Student: The target is a DUF3194 domain-containing protein from Thermocladium.

Target sequence: MVPLGQERPPAEAELSRIIEIASKATADFIVSKVPRDFLEGFNVNIEVMDPQSLLISVDVDVEVTDGDAKSLADEASQYCLNILDSLISMHLRGQLDGRSDSEIIGSIQEESRGSGGSSPKP

Starting antibody Fv: VH: EVQLVESGGGLVQPGGSLRLSCAASGFNLSIAEMHWVRQAPGKGLEWVAYIRTSYGSISYADSVKGRFTISADTSKNTAYLQMNSLRAEDTAVYYCARIVRHLGRLLLIFYWGQGTLVTVSS VL: DIQMTQSPSSLSASVGDRVTITCRASQSISKLLAWYQQKPGKAPKLLIYSASTLLSGVPSRFSGSGSGTDFTLTISSLQPEDFATYYCQQGYTYPLTFGQGTKVEIK

The predicted pose of the binder on its target:
């Protein structure tokens, strides 16, 4: 059980890890949504404006040769939000320690599929 | 460390023109969304326009549409508001502002400039 | 556009008083609301976001509540430095819109 209050804001190092995981997961999401030849570039910017209250700005920019760049960027931003929310929740439950970033991302993606259908997760 | 510095305000006759500048430092305008918000003397805050440079999204309040033009020069890290056909009711302090998207959803103003006064008077 | 209606437009209060300011949105905005404080001659500054989350450095006497259309800013024990004008702002959709402001004055 995680004591409230004292562990609400992650420490600087853990917050940096959370941001790196979310950025990589969002980049992988963008790449998976667009054929390689159409994607000219993208930027995932996650900025901590106020670490103590966890005010976090997320901005995603995508450049495509043809298609709706804004729609993809909006979808990626929402994906990033979901990842960040999950990571912060896992941090508060002590569930990031001793796990690789890939393991953490994998468990969040499994949880996302399951929560949509109410299926239990292992 | 983040600063927004407006300039270009002054006294102008009705029908005249002014160009406001907002020089940004401490962040990269190319990934930001910049707004102009004005406040008439003794009155409340009124949103005027925004620009998001990454995909050219621009919008104006109905009260200024057709008369004002927002733009940005990312190489100078500066946003602009070109104000034409000025009217007495455009008299206000004009703030430039950086919007942040808390977790990709909540639009809020975290950084405000000091404001520049525009007075439209005969 | 989402209209934000703030009340009262002004109020007089003494140091130590509990002050309540309300803000109503013309449609549901979930919790996507911010509160700003503005002192004369200065730009506004952010106090509260997501309806109830205090920015760091904001005194704990400030609190926010609400969801949907009805929101409240409360100052539990007014201090001399709290005499200012307060604005709510919906951050749900474009264009950003503000309440008309509530001027809190010393009685």
């Amino acid at each position: 059980m995680v004591p409230l209050g004292q562990e609400r804001p992650p420490a600087e190092a853990e917050l940096s890890r959370i941001i790196e995981i979310a950025s990589k997961a969002t980049a992988d999401f963008i790449v998976s949504k667009v054929p390689r030849d159409f994607l000219e570039g993208f930027n995932v910017n996650i900025e901590v404006m106020d670490p103590q209250s966890l005010l976090i700005s997320v901005d995603v920019d995508v450049e495509v040769t043809d298609g709706d760049a804004k729609s993809l960027a909006d979808e990626a931003s929402q994906y990033c939000l979901n990842i960040l929310d999950s990571l912060i929740s896992m941090h508060l439950r002590g569930q990031l320690d001793g796990r690789s970033d890939s393991e953490i991302i994998g468990s969040i993606q499994e949880e996302s599929r399951g929560s949509g259908g109410s299926s239990p997760k292992p | 460390e983040v600063q927004l510095v407006e300039s270009g305000g002054g006294l102008v006759q009705p029908g005249g023109s002014l160009r406001l500048s907002c020089a940004a430092s401490g962040f990269n305008l190319s990934i930001a969304e910049m707004h102009w918000v004005r406040q008439a003397p003794g009155k409340g805050l009124e949103w005027v326009a925004y620009i998001r440079t990454s995909y050219g999204s621009i919008s104006y309040a109905d009260s200024v549409k057709g008369r004002f033009t927002i733009s940005a020069d990312t190489s100078k890290n500066t946003a602009y508001l070109q104000m034409n056909s000025l009217r007495a009711e455009d008299t206000a302090v004009y703030y430039c502002a950086r919007i942040v998207r808390h977790l990709g959803r909540l639009l809020l103003i975290f950084y405000w400039g000091q404001g520049t006064l525009v007075t439209v008077s005969s | 556009d989402i209209q934000m209606t703030q009340s009262p437009s002004s109020l007089s209060a003494s140091v130590g008083d509990r002050v309540t300011i309300t803000c109503r949105a013309s449609q549901s905005i979930s919790k996507l609301l911010a509160w700003y404080q503005q002192k004369p001659g200065k730009a506004p500054k952010l106090l509260i976001y997501s309806a109830s989350t205090l920015l760091s450095g904001v005194p704990s006497r400030f609190s926010g509540s609400g969801s949907g259309t009805d929101f409240t800013l409360t100052i539990s024990s007014l201090q001399p430095e709290d005499f200012a004008t307060y604005y709510c702002q919906q951050g749900y959709t474009y264009p950003l819109t503000f309440g008309q402001g509530t001027k809190v004055e010393i009685k």

Tutor: All the structures and changes in binding we discuss are predictions, not measurements.

Student: Numbering each chain sequentially, the first candidate is VH Y111L, in CDR-H3. What happens?

Tutor: Computed binding goes up, and this becomes the running best. VH Tyr111 rests against target Met49, whereas leucine makes no lasting contact with the target. The ring seems dispensable, but the contacts don't explain the gain.

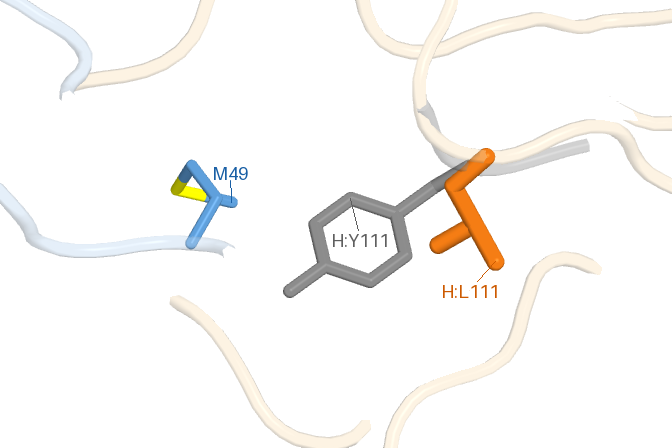
VH Y111L beside target Met49, with the old side chain gray, the new one orange and target residues blue. Throughout, dashed lines are the polar contacts of just the one model drawn; the discussion ignores those that don't recur across predictions.

Student: Keeping that, what about VH A32Y + VH R105H?

Tutor: Predicted affinity rises sharply, and both mutations join the running best. In CDR-H1, VH Ala32 has no stable contact, but tyrosine reaches far enough to hydrogen-bond with target Asn45 and Glu47 and lie against Asp59. In CDR-H3, VH His105 keeps arginine's contact with Leu81 on the target helix, adding Gln78 and a hydrogen bond to Asn82. Nearby, VH Leu103 loses its backbone bond to target Ile56. Both new rings can combine packing with polar bonds, and either could account for the gain.

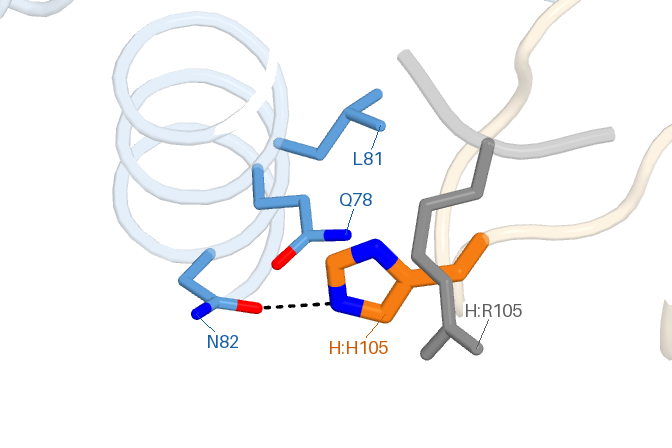
VH R105H with target Gln78, Leu81 and Asn82.

Student: How does VH Y55H + VL S56N compare?

Tutor: It underperforms badly in silico. In CDR-H2, VH His55 preserves tyrosine's hydrogen bonds to target Asp61 and the Val60 backbone, but loses the packing against helix residues Ala69, Lys70 and Ala73. In CDR-L2, VL Asn56 keeps the backbone bond to target Asp50 but lacks serine's side-chain bond. Either loss could matter.

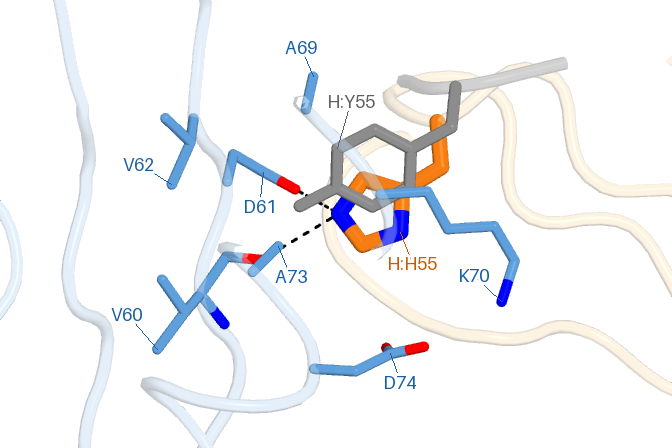
VH Y55H with target Val60, Asp61, Ala69, Lys70 and Ala73.

Student: And VH S54Y + VL T53V?

Tutor: That pair is inferior by the score. VH Ser54, in CDR-H2, hydrogen-bonds to target Asp61, while tyrosine only leans against Asp61 and Val62. In CDR-L2, VL Thr53 and its replacement both just graze the target, although neighboring VL Tyr49 loses its bond to the side chain of target Ser53. A small hydroxyl may suit Asp61 better than a bulky ring, but the mutations aren't separated.

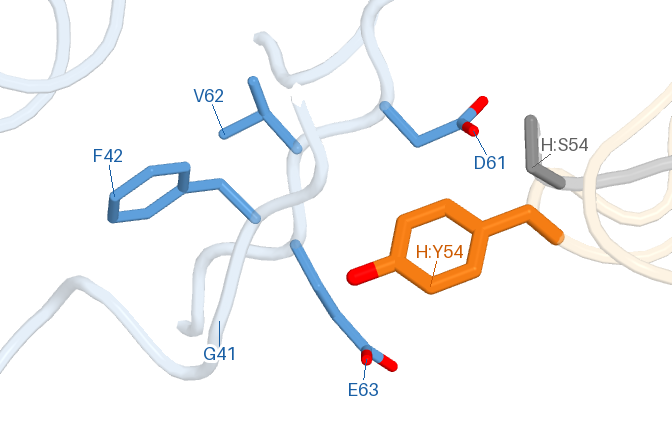
VH S54Y with target Asp61, Val62 and their neighbors.

Student: What does VH R101N do in CDR-H3?

Tutor: Computed binding goes down steeply. VH Arg101 pairs its backbone with that of target Val58 and lies against Leu81. Asparagine only brushes this area, and VH His102 and His105 lose packing too. Since asparagine could make the same backbone bond, I infer that arginine's long side chain helps seat the loop.

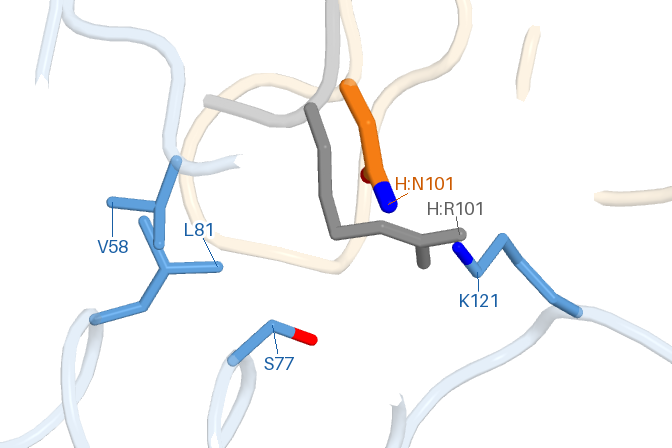
VH R101N with target Val58, Ser77, Leu81 and Lys121.

Student: How about VH R52D, in CDR-H2?

Tutor: Predicted affinity falls a long way. VH Arg52 forms a salt bridge with target Asp61 and a hydrogen bond to the Val60 backbone, and aspartate retains neither. It also puts negative charge near target Asp59 and Asp61, where repulsion is likely.

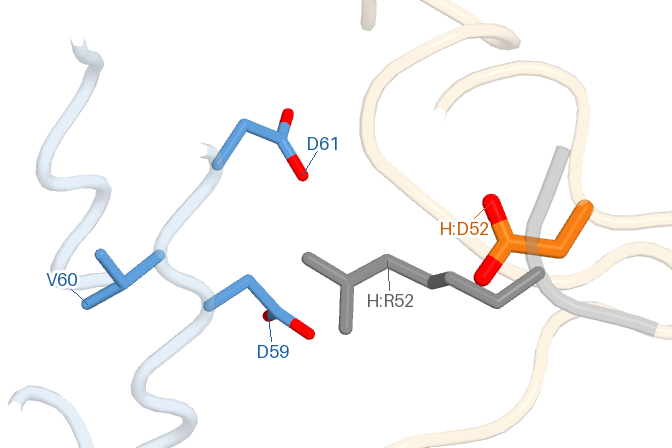
VH R52D with target Asp59, Val60 and Asp61.

Student: And if we take VH R52F + VH L103Y?

Tutor: This candidate is far inferior by the score. Phenylalanine at VH 52 loses arginine's bonds and finds no steady partner. In CDR-H3, VH 103 trades leucine's hydrophobic contact with target Leu84 for a tyrosine against Asp85. That may contribute, but both replacements at VH 52 fit the idea that losing the salt bridge is costly, even without repulsion.

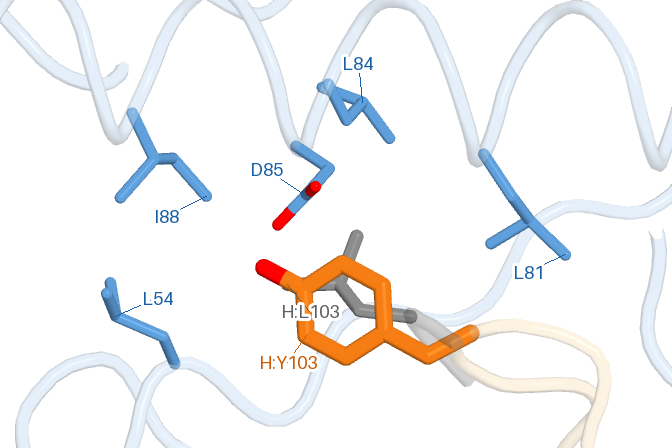
VH L103Y with target Leu54, Leu81, Leu84, Asp85 and Ile88.

Student: What comes of VH F110I + VL S52G?

Tutor: Computed binding goes down. VH Phe110, in CDR-H3, covers target Met49 and Leu55, which isoleucine hardly reaches. In CDR-L2, glycine gives up the faint contact of VL Ser52 with target Gln6. I suspect the poorer cover of that hydrophobic patch, though glycine could also loosen its loop.

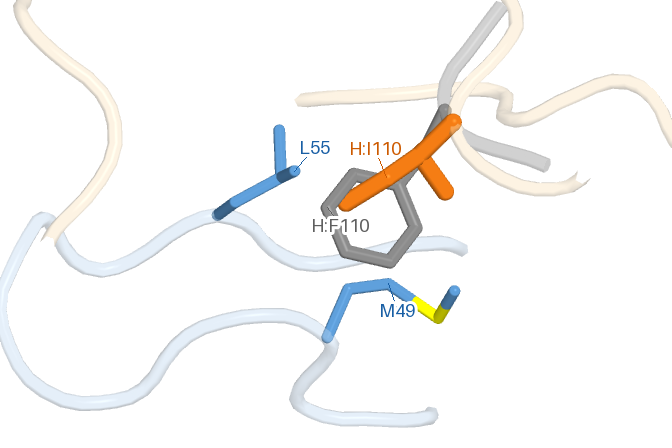
VH F110I with target Met49 and Leu55.

Student: Next is VH R101Y + VL L54H.

Tutor: It underperforms by a wide margin in silico. Beforehand, VH Arg101 engages target Val58 and Leu81, while VL Leu54, in CDR-L2, only skims target Gln6 and Ser53. The mutant has no reliably predicted binding arrangement, so its contacts can't be interpreted. The result is consistent with a need for arginine at VH 101, without isolating it.

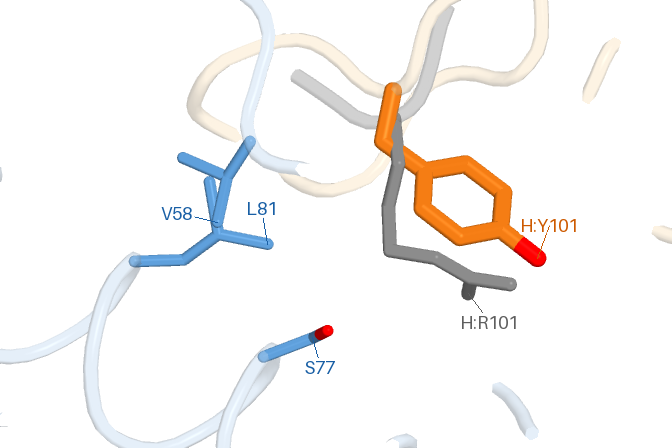
VH R101Y with target Val58, Ser77 and Leu81.

Student: How does VH H105Y fare?

Tutor: Predicted affinity falls. Tyrosine still touches target Gln78, gaining a backbone hydrogen bond to it and a contact with Lys121 in the target's tail. However, it loses histidine's hold on target Leu81 and Asn82. The smaller ring probably fits this face of the helix better.

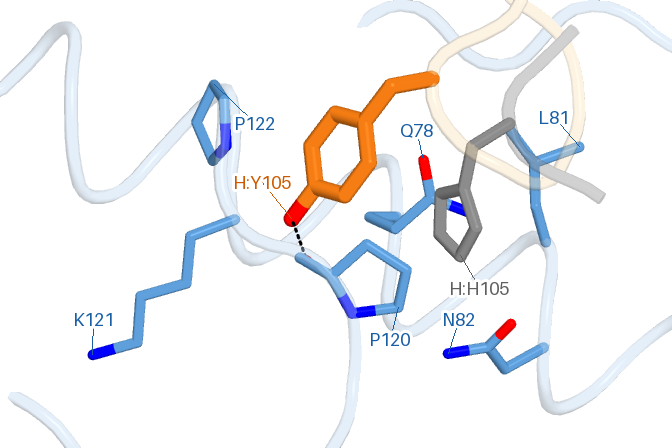
VH H105Y with target Gln78, Leu81, Asn82 and Lys121.

Student: And VH F110W?

Tutor: Computed binding is about level, so the running best keeps phenylalanine. Tryptophan covers the same target residues, Met49 and Leu55. The patch apparently accepts a larger ring without rewarding it.

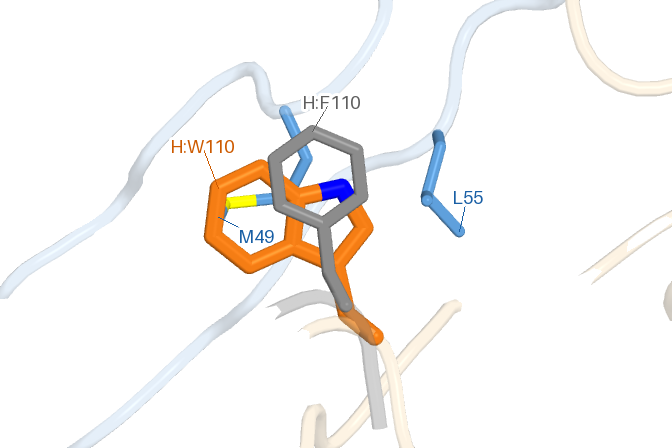
VH F110W with target Met49 and Leu55.

Student: What about VH Y55I + VL L54F?

Tutor: Computed binding goes down heavily. VH Ile55 merely touches target Asp61, losing tyrosine's hydrogen bonds and its contacts with Ala69, Lys70 and Ala73. VL Phe54 gains a backbone bond to target Gln6, which leucine only skims. Both candidates that replace VH Tyr55 lose the helix packing, suggesting that it matters, though each carries a second mutation.

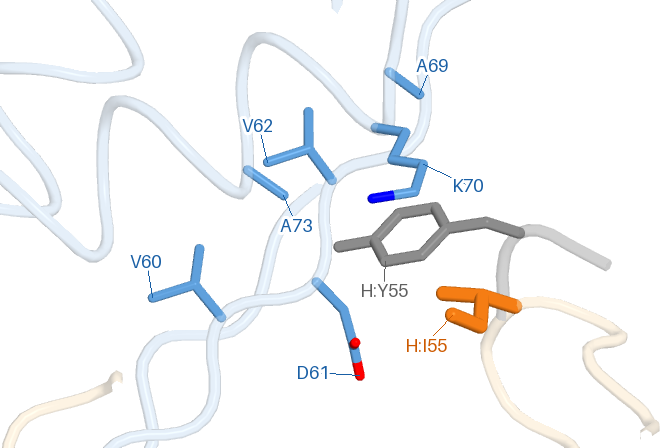
VH Y55I with target Val60, Asp61, Ala69, Lys70 and Ala73.

Student: What happens with the framework mutation VL Y49L?

Tutor: Predicted affinity hardly moves, and the mutation isn't kept. VL Tyr49 hydrogen-bonds to target Ser53 and the Leu55 backbone and lies against both residues, while leucine keeps only the Leu55 packing. Those bonds seem to add little, perhaps because water can satisfy the same groups, though new contacts from VH Leu103 to target Ile56 and Ile88 may compensate.

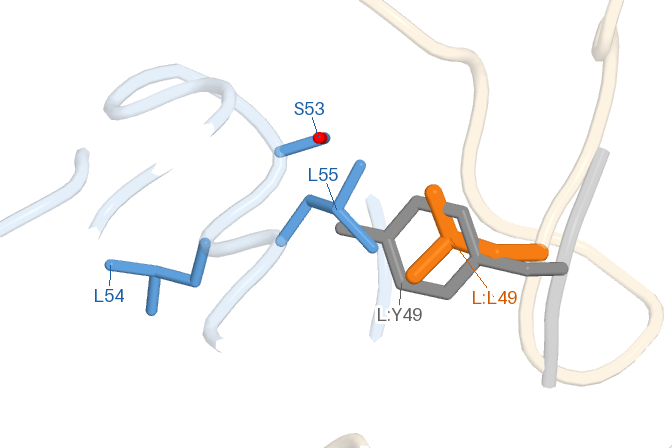
VL Y49L with target Ser53, Leu54 and Leu55.

Student: And VL S56T?

Tutor: It roughly ties in silico, so serine stays. Threonine also has a hydroxyl, and it preserves the backbone and side-chain bonds to target Asp50 and the contact with Gln52. Its extra methyl brings no evident benefit.

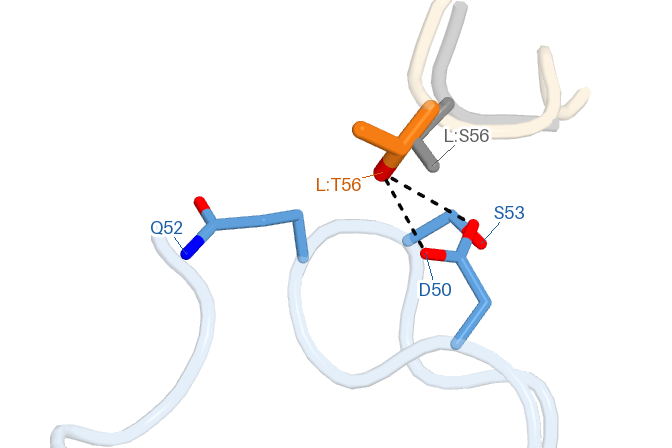
VL S56T with target Asp50, Gln52 and Ser53.

Student: How does VH F110Y + VL Y49F do?

Tutor: It outperforms the running best in silico, and both mutations are kept. VH Tyr110 covers target Met49 and Leu55 as phenylalanine does. VL Phe49 sheds tyrosine's hydrogen bonds but stays against target Ser53 and Leu55, and VH Leu108 now meets Leu55 too. Snugger hydrophobic packing around that residue is a plausible reason, but neither mutation can be credited alone.

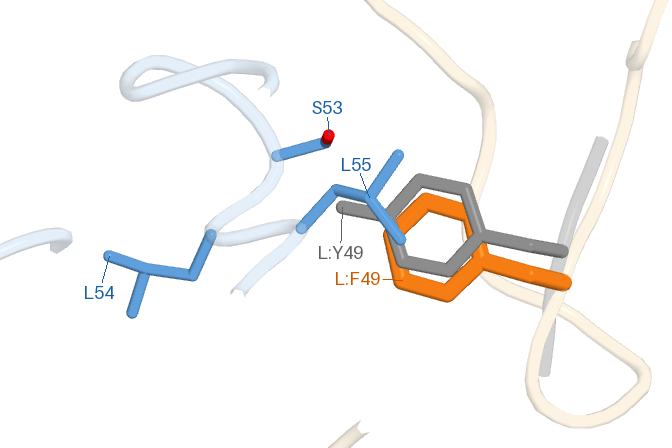
VL Y49F with target Ser53, Leu54 and Leu55.

Student: Which design is best overall?

Tutor: That last one, carrying VH A32Y + VH R105H + VH F110Y + VH Y111L + VL Y49F. Its predicted affinity is far above the starting design's, and its interface is modelled with confidence.

Final sequence: VH: EVQLVESGGGLVQPGGSLRLSCAASGFNLSIYEMHWVRQAPGKGLEWVAYIRTSYGSISYADSVKGRFTISADTSKNTAYLQMNSLRAEDTAVYYCARIVRHLGHLLLIYLWGQGTLVTVSS VL: DIQMTQSPSSLSASVGDRVTITCRASQSISKLLAWYQQKPGKAPKLLIFSASTLLSGVPSRFSGSGSGTDFTLTISSLQPEDFATYYCQQGYTYPLTFGQGTKVEIK

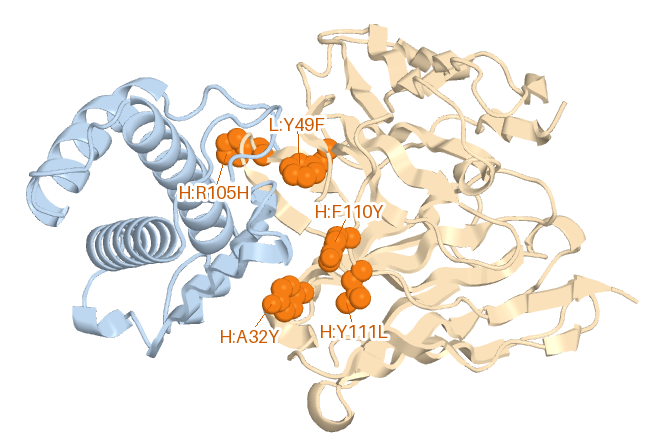
The final complex, with the target pale blue, the binder pale orange and side chains that differ from the start as orange spheres.

Student: So what does this target want from a binder?

Tutor: Along its acidic strands, the predictions favor positive charges and hydrogen-bond donors. VH Arg52 and Ser54 meet target Asp61, while VH Arg98 and Tyr32 meet Glu47. They also favor residues that span strand and helix: VH Arg101 between target Val58 and Leu81, and VH Tyr55 between target Val60 and the helix around Lys70. Farther along that helix, compact VH His105 suits target Leu81 and Asn82.

The hydrophobic patch at target Met49 and Leu55 appears to want an aromatic ring at VH 110, with nonpolar support from VL 49, where a hydroxyl is unnecessary. Serine or threonine at VL 56 serves target Asp50, and leucine is preferred to tyrosine at VH 111.

The predictions argue most directly against an acid at VH 52, asparagine at VH 101 and tyrosine at VH 105. Less certainly, since the evidence comes from paired mutations, they discourage bulk at VH 54, a smaller side chain at VH 55 and losing the ring at VH 110.